# Stepwise mutation of a minibinder directed at enamine/imine deaminase

The target was enamine/imine deaminase from Bacillota.

Target sequence: MKVIQTQKAPAAVGPYSQAIEVNGLIFTSGQLPIIPESGELINDDIKKATARSLENIKEILQEAGSSLDKVVKVNIFLKDMNDFSSVNEVYSKYFTTNKPARSCVEVSKLPKDGIIEIEAVAEK

Starting minibinder sequence: GREEELEEIYEAFERSLKYYKRQVKAAKEYGREHGVDPEDVKQQIKTLRKRFNYWAKQFFARLKEANR

Predicted complex (target, then binder):
């Protein structure tokens, strides 16, 4: 089991890692749309937030020697399912060739009162 | 223009510095409240400093480019 850490994604403050690599798979933590250098949460624009969360995943996977093209599963946690079409519009720009298995659910609350959180599983 | 770009870079650096200071304070407070091994707290702070130094470098590079 290998712990993945990069300065280019939000710091994992607490009892968790940005990602774990085990048996040729990389499991990212849920990525809130936090700007890595400032800790600011993008919470007022679902399209910018979606992009930020996906960029955070991309940076974590790159640190692990992987890429978005190797993602096999995505989970999307939304505060408001009415945002789904906007999320999908941005998401499609990040997964242009591969199409991971995907779940999207509406949740009552996310950490930091966020509007979206995304996690991914990728091959190395 | 150029002057506005420079101000944006300085403001981004200032936000990053404030974030780093808050994170260090939080790590120390958590360590005291939960009896975390002082060496683990020290290592956590070292990691936070490396993160800030990485971003400070990026801000410096942006300032240099903006002044060309």
């Amino acid at each position: 089991m290998k712990v993945i850490q990069t300065q280019k994604a939000p710091a994992a403050v607490g009892p968790y890692s940005q990602a774990i690599e085990v048996n040729g798979l990389i499991f990212t933590s849920g990525q809130l749309p936090i700007i890595p250098e400032s800790g600011e949460l993008i919470n007022d624009d679902i399209k910018k937030a979606t992009a930020r969360s996906l960029e955070n995943i991309k940076e974590i996977l790159q640190e692990a020697g992987s890429s978005l093209d190797k993602v096999v599963k995505v989970n999307i946690f939304l505060k408001d399912m009415n945002d789904f079409s906007s999320v999908n519009e941005v998401y499609s720009k990040y997964f242009t060739t591969n199409k991971p298995a995907r779940s999207c659910v509406e949740v009552s609350k996310l950490p930091k009162d966020g509007i979206i959180e995304i996690e991914a599983v990728a091959e190395k | 223009g150029r002057e506005e770009e420079l101000e944006e870079i300085y403001e981004a650096f200032e936000r990053s510095l404030k974030y780093y200071k808050r994170q260090v304070k939080a790590a120390k407070e958590y360590g005291r409240e939960h009896g975390v091994d002082p060496e683990d707290v020290k290592q956590q702070i070292k990691t936070l400093r490396k993160r800030f130094n990485y971003w400070a470098k990026q801000f410096f590079a942006r300032l240099k480019e903006a002044n060309r």

Every statement about binding derives from a prediction, and structures and outcomes alike were computed rather than measured.

## Step 1: p.Arg15Tyr, p.Ser16Arg and p.Tyr54Trp

Should p.Arg15Tyr, p.Ser16Arg and p.Tyr54Trp be made together, recognition of the target was predicted to deteriorate sharply. In the starting binder, Arg15 formed a salt bridge with target Glu40, Ser16 hydrogen-bonded to the backbone of target Glu37, and Tyr54 lay against target Gln7 and Lys8. The variant could not be placed reliably. Loss of the salt bridge or crowding by larger side chains may have contributed, and the starting design remained the parent sequence.

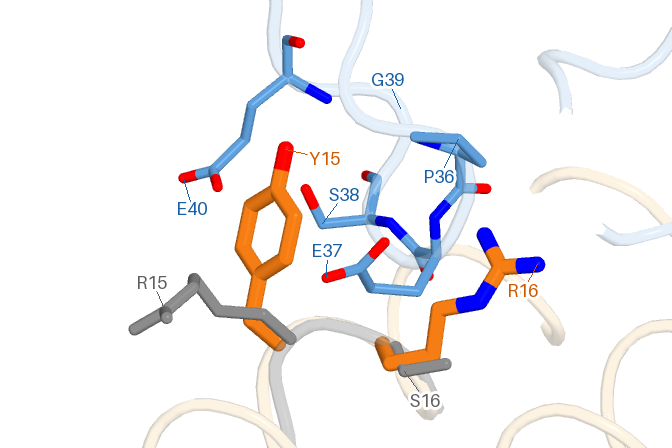
Mutations p.Arg15Tyr and p.Ser16Arg overlaid on the parent pose, with old side chains in gray, new ones in orange and target Pro36 to Glu40 in blue. Here and below, any dashes link polar atoms that lie close in one sampled model; only those that persist from model to model count as bonds in the text.

## Step 2: p.Ala12Arg, p.Arg51Gln and p.Phe59Leu

In our computational screen, p.Ala12Arg, p.Arg51Gln and p.Phe59Leu were together predicted to strengthen binding. On the binder's first helix, Ala12 had made no lasting contact, whereas Arg12 formed a salt bridge with target Glu37. On the second helix, Gln51 kept the hydrogen bonds of Arg51 to the target backbone at Gln7 and Ala9 and exchanged Thr6 for Ala11. Its amide can both donate and accept hydrogen bonds, which suits an exposed loop backbone.

Binder Leu59 only grazed target Glu37, against which Phe59 had rested, and that glutamate now lay against binder Ser16 instead of Tyr19. Binder Gln44 gained a hydrogen bond to the backbone of target Ala12, and binder Thr47 met target Gln5. No single mutation could be credited, and all three entered the parent sequence.

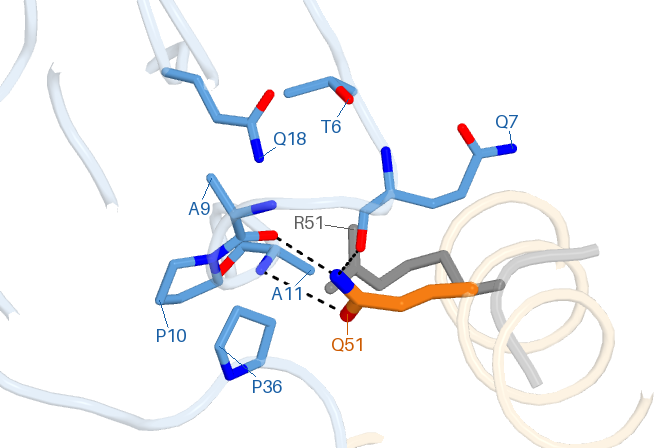
Mutation p.Arg51Gln with target residues including Thr6, Gln7, Ala9 and Ala11.

## Step 3: p.Val36Met and p.Asp40Glu

Introducing p.Val36Met and p.Asp40Glu into the binder increased its predicted affinity for the target. Neither position 36, in the binder's loop, nor position 40, in its second helix, contacted the target steadily before or after. Binder Arg15 lost its salt bridge with target Glu40, and binder Gln44 its hydrogen bond to target Ala12, so the contacts did not explain the gain. Both mutations were carried forward.

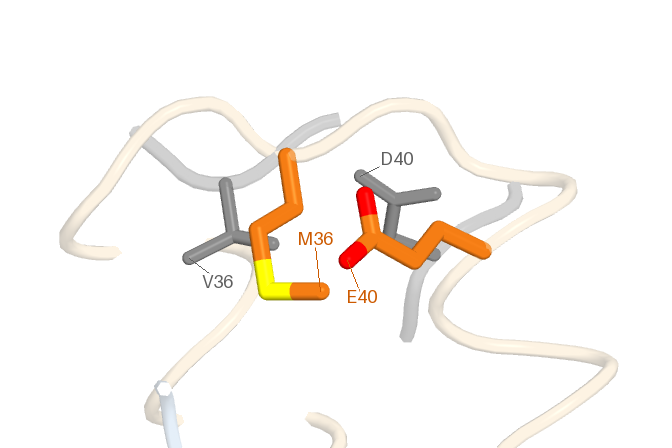
Mutations p.Val36Met and p.Asp40Glu, with no target residue close enough to draw.

## Step 4: p.Ala26Phe, p.Ala27Phe and p.Tyr54Glu

Were p.Ala26Phe, p.Ala27Phe and p.Tyr54Glu to be made, recognition was expected to deteriorate greatly. Both first-helix alanines had brushed target Val13, where phenyl rings may not have fitted. Glutamate at binder position 54 also removed the ring that had rested on target Gln7 and Lys8. No dependable complex emerged to distinguish these explanations, and the parent sequence was kept.

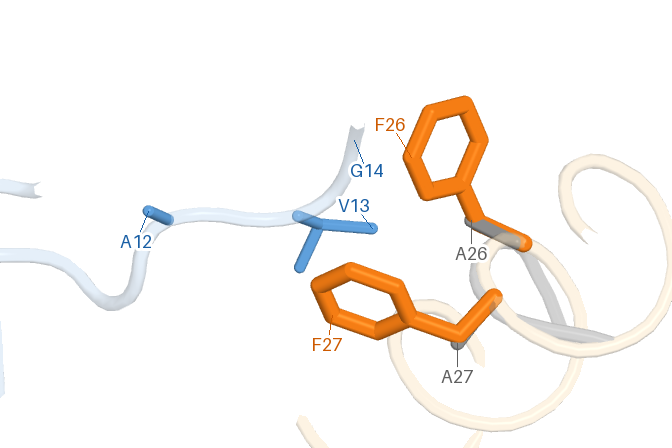
Mutations p.Ala26Phe and p.Ala27Phe overlaid on the parent pose, beside target Ala12, Val13 and Gly14.

## Step 5: p.Arg12Ala, p.Glu40Asp and p.Gln51Arg

In the screen, the reversions p.Arg12Ala, p.Glu40Asp and p.Gln51Arg were predicted to weaken binding severely. Alanine could not sustain the salt bridge from binder Arg12 to target Glu37, and arginine replaced the compact amide bonded to the backbone of target Gln7 and Ala9. These changes did not fully explain why placement became uncertain, because the starting binder had formed an interface with the same three residues. The reversions were discarded.

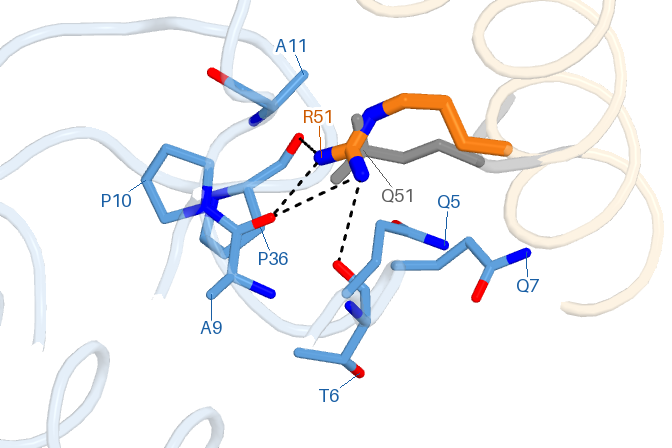
Mutation p.Gln51Arg with target residues including Gln7, Ala9 and Ala11.

## Step 6: p.Thr47Ala, p.Asn53Ile and p.Trp55Tyr

Introducing p.Thr47Ala, p.Asn53Ile and p.Trp55Tyr into the second helix left the binder's modelled affinity about the same. Like tryptophan, binder Tyr55 hydrogen-bonded to the backbone of target Gln7 and lay against target Pro36 and Glu37, suggesting that a smaller ring sufficed. Binder Ala47 lost the threonine's contact with target Gln5, while position 53 stayed out of the interface. None was adopted.

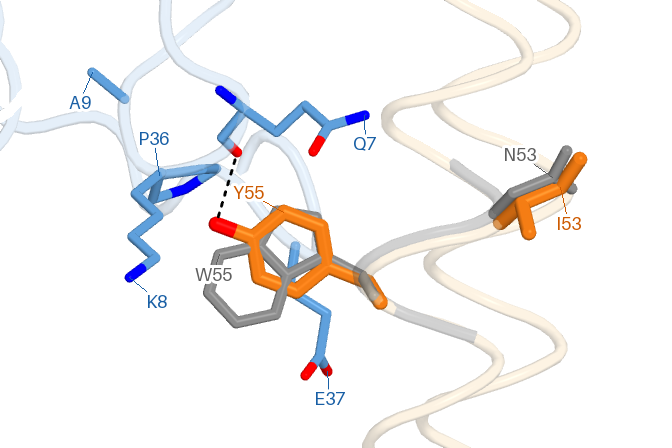
Mutations p.Trp55Tyr and p.Asn53Ile with target Gln7, Lys8, Ala9, Pro36 and Glu37.

## Step 7: p.Trp55Asn

Should p.Trp55Asn be made alone, recognition was predicted to deteriorate markedly. Binder Asn55 still touched target Glu37 but lost both the contact with target Pro36 and the hydrogen bond to target Gln7. A short polar side chain probably could not span the two target loops or cover proline as an aromatic face does. The parent sequence retained Trp55.

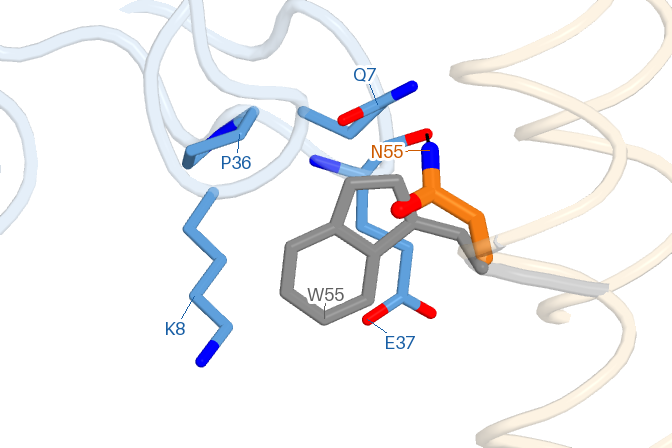
Mutation p.Trp55Asn with target Gln7, Lys8, Pro36 and Glu37.

## Step 8: p.Tyr30Ala, p.Leu48Ala and p.Gln51Thr

Our calculations predicted that p.Tyr30Ala, p.Leu48Ala and p.Gln51Thr would greatly weaken binding. Binder Tyr30 had covered target Gly14 and Pro15, binder Leu48 had met target Val13, and binder Gln51 had bonded to the target backbone. Shortening all three presumably cost nonpolar contact and hydrogen-bonding reach, although this step could not apportion the effect. The variant lacked a well-defined binding mode and was dropped.

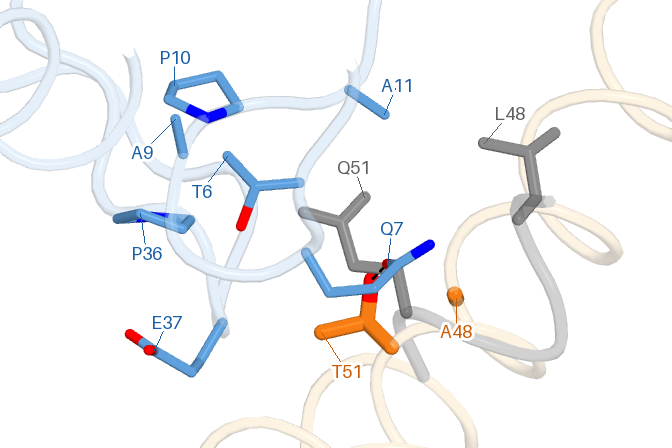
Mutations p.Gln51Thr and p.Leu48Ala with target residues including Gln7, Ala9 and Ala11.

## Step 9: p.Ser16Pro and p.Ala26Gly

Introducing p.Ser16Pro and p.Ala26Gly sharply decreased the binder's predicted affinity. Proline lacks the hydroxyl with which binder Ser16 could bond to the backbone of target Glu37, and glycine removed a methyl group near target Val13. Both residues also tend to destabilize helices, so distortion of the first helix may explain why no reliable complex was obtained. Neither mutation was kept.

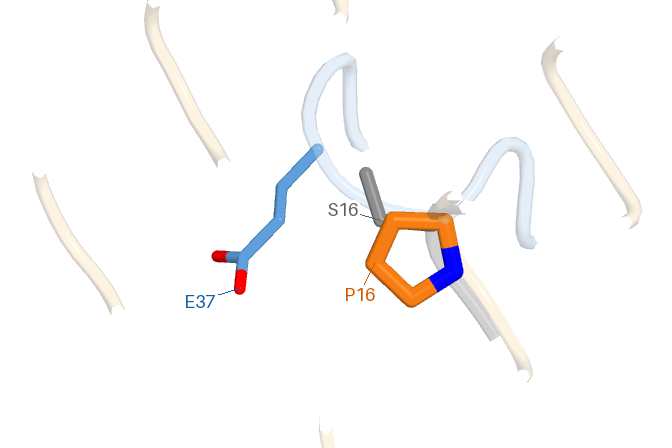
Mutation p.Ser16Pro with target Glu37.

## Step 10: p.Arg22Lys

Were p.Arg22Lys to be made, recognition was expected to continue essentially unaltered. Arg22, on the binder's first helix, had only skimmed target Ser38 and Gly39, and lysine kept the charge without making steady contact. That marginal interaction apparently mattered little, and the parent sequence stayed as it was.

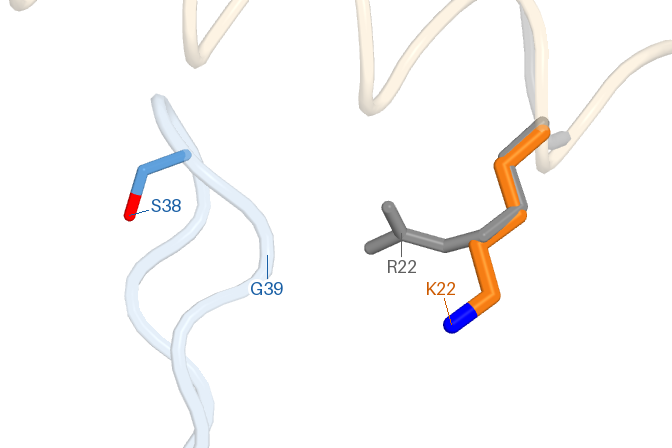
Mutation p.Arg22Lys with target Ser38 and Gly39.

## Step 11: p.Lys64Ala

In our computational screen, p.Lys64Ala was predicted to leave binding about the same. Neither lysine nor alanine engaged the target from this position near the end of the binder's second helix, consistent with the charge being dispensable. The mutation was not carried forward.

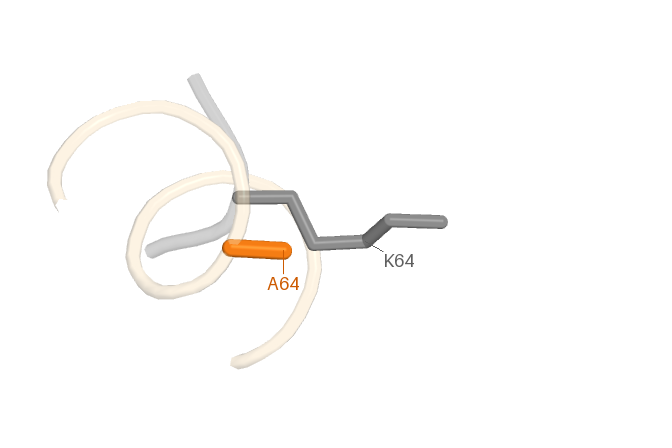
Mutation p.Lys64Ala, with no target residue near enough to show.

## Step 12: p.Trp55Phe

Introducing p.Trp55Phe left the binder's computed affinity essentially unchanged. Binder Phe55 preserved the contacts with target Pro36 and Glu37 but could not donate a hydrogen bond to target Gln7. Together with the tyrosine and asparagine variants, this suggested that the aromatic surface mattered more than the hydrogen bond. Trp55 remained in the parent sequence.

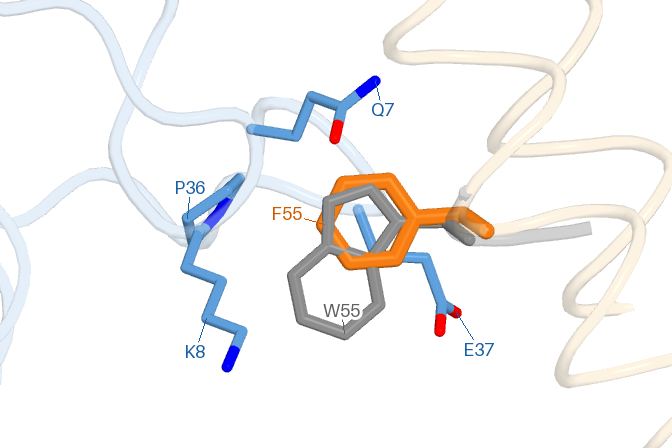
Mutation p.Trp55Phe with target Gln7, Lys8, Pro36 and Glu37.

## Step 13: p.Glu11Arg

Should p.Glu11Arg be made, recognition was predicted to continue much as before. Although adjacent to binder Arg12, position 11 made no persistent target contact with either charge. Extra positive charge on the first helix therefore seemed of little use without a partner, and the mutation was set aside.

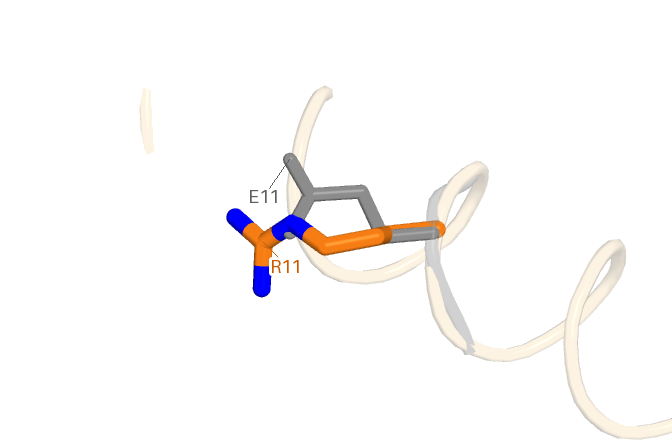
Mutation p.Glu11Arg, with no target residue close enough to draw.

## Step 14: p.Ser16Arg and p.Tyr19Gln

In the screen, p.Ser16Arg with p.Tyr19Gln was predicted to weaken binding severely. Binder Ser16 had fitted against target Glu37 and bonded to its backbone, while binder Tyr19 lay over target Ser38 and Gly39. The variant could not be positioned with confidence and was rejected. Arginine may have been too bulky at position 16, as in step 1, but it was never tested alone.

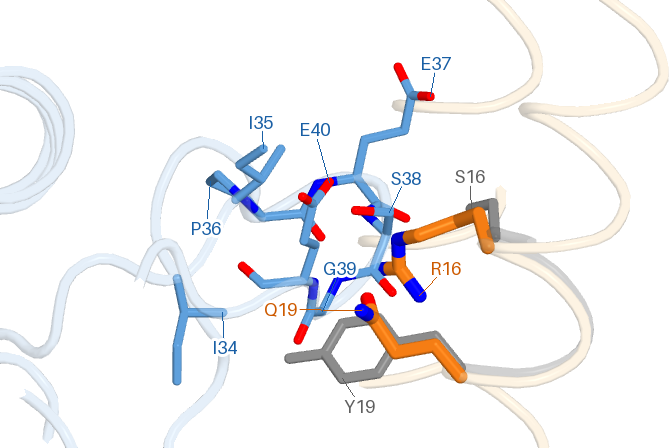
Mutations p.Tyr19Gln and p.Ser16Arg overlaid on the parent pose, beside target Ile34 to Glu40.

## Step 15: p.Arg12Glu, p.Ala27Val and p.Lys64Ala

Introducing p.Arg12Glu, p.Ala27Val and p.Lys64Ala greatly decreased the binder's predicted affinity. Target Glu37 lost its salt bridge with binder position 12 and its close fit against binder Ser16, while binder Val27 met target Val13 more fully than alanine had. Because p.Lys64Ala alone had been neutral, charge reversal opposite target Glu37 was a likely cause, although harm from the valine could not be excluded. The parent sequence was retained.

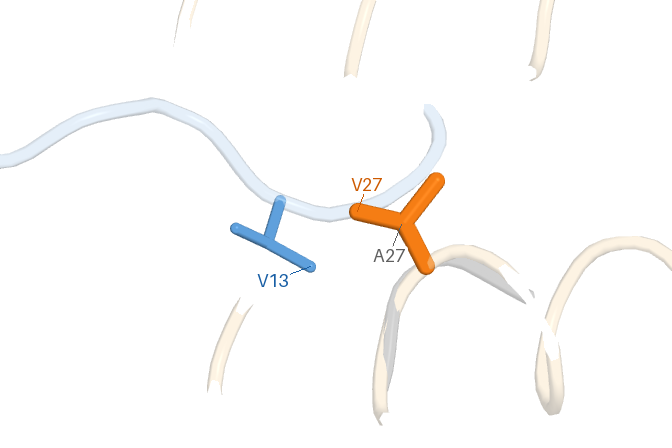
Mutation p.Ala27Val with target Val13.

## Step 16: p.Tyr19Gln

Were p.Tyr19Gln to be made alone, recognition was expected to deteriorate sharply. The ring of binder Tyr19 had covered target Ser38 and Gly39, small residues that leave the backbone accessible to a flat side chain. Flexible, polar glutamine probably could not replace that surface, and no trustworthy placement was found. The mutation, which could by itself account for step 14, was discarded.

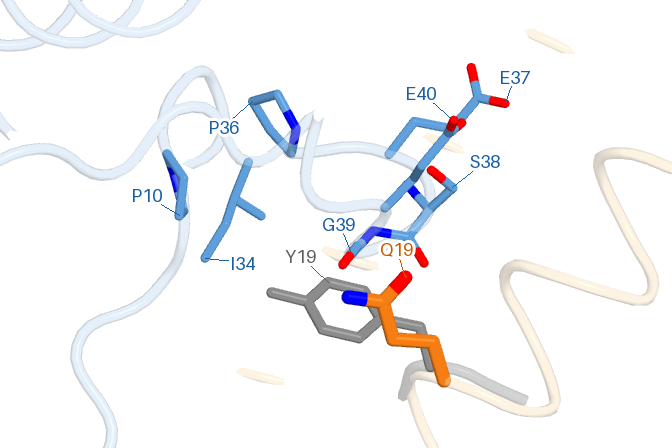
Mutation p.Tyr19Gln overlaid on the parent pose, beside target Pro10 and Ile34 to Glu40.

## Step 17: p.Ala27Leu, p.Tyr30Phe and p.Leu48Lys

Our calculations predicted that p.Ala27Leu, p.Tyr30Phe and p.Leu48Lys would greatly weaken binding. Lysine put a charge where binder Leu48 had met the nonpolar target Val13, which binder Leu27 may also have crowded. Binder Phe30 retained the ring that had covered target Gly14 and Pro15. With the complex poorly defined, the cause remained uncertain, and none was adopted.

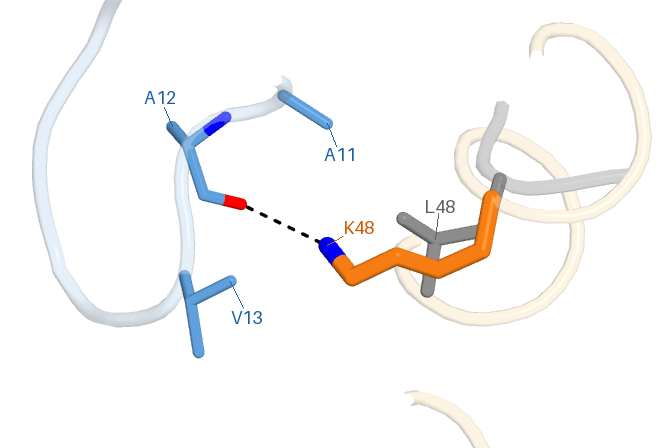
Mutation p.Leu48Lys with target Ala11, Ala12 and Val13.

## Step 18: p.Tyr30Ala

Introducing p.Tyr30Ala alone increased the binder's predicted affinity. Tyr30, on the first helix, had rested on target Gly14 and Pro15, whereas alanine only grazed Gly14. Binder His34 now reached target Pro15, and binder Met36 met both residues, suggesting that removing the ring let these side chains settle against the loop. The loss in step 8 therefore probably arose from p.Leu48Ala, p.Gln51Thr or both. The mutation was carried forward.

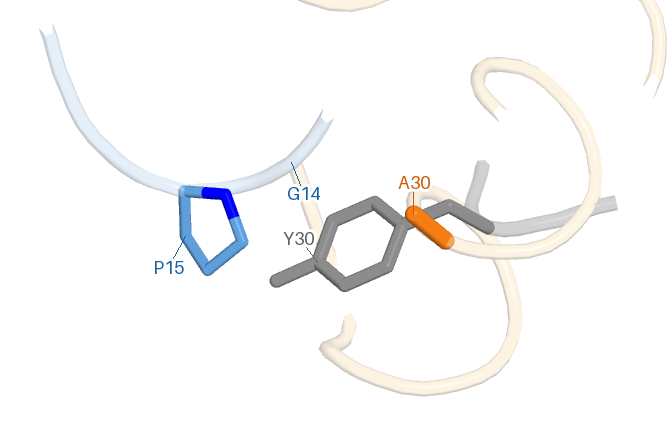
Mutation p.Tyr30Ala with target Gly14 and Pro15.

## The combination of p.Ala12Arg, p.Tyr30Ala, p.Val36Met, p.Asp40Glu, p.Arg51Gln and p.Phe59Leu

The best design carried these six mutations. Its interface was modelled with confidence, and it was predicted to bind far better than the starting binder.

Final sequence: GREEELEEIYERFERSLKYYKRQVKAAKEAGREHGMDPEEVKQQIKTLRKQFNYWAKQLFARLKEANR

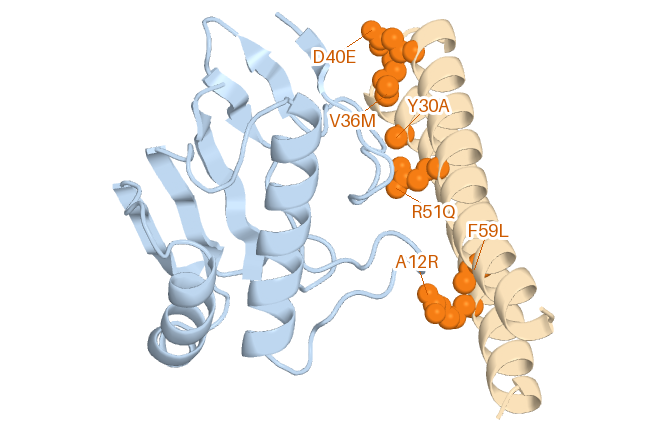
The final complex, with the target in pale blue, the binder in pale orange and side chains that differ from the start as orange spheres.

The predictions favored a binder that gripped two target loops. Along target Pro36 to Gly39, they favored a positive Arg12 opposite the glutamate, a small hydrogen-bonding Ser16 and an aromatic Tyr19, accompanied by binder Arg15, Tyr20 and Leu59. Binder position 55 sat between the loops and called for an aromatic ring, with tryptophan, tyrosine and phenylalanine faring similarly.

Along target Gln5 to Pro15, the favored binder offered the amides of Gln44 and Gln51 to the backbone, nonpolar Leu48 to target Val13, and the Tyr54 ring to target Gln7 and Lys8, although none was mutated in isolation. Alanine was preferred to tyrosine at binder position 30, with binder His34 and Met36 covering target Pro15.

The predictions disfavored replacing the rings at binder positions 19 and 55 with polar amides. On the less direct evidence of combined mutations, they also disfavored an acid at position 12 or 54, arginine or proline at 16, bulky residues at 26 and 27, and alanine or lysine at 48.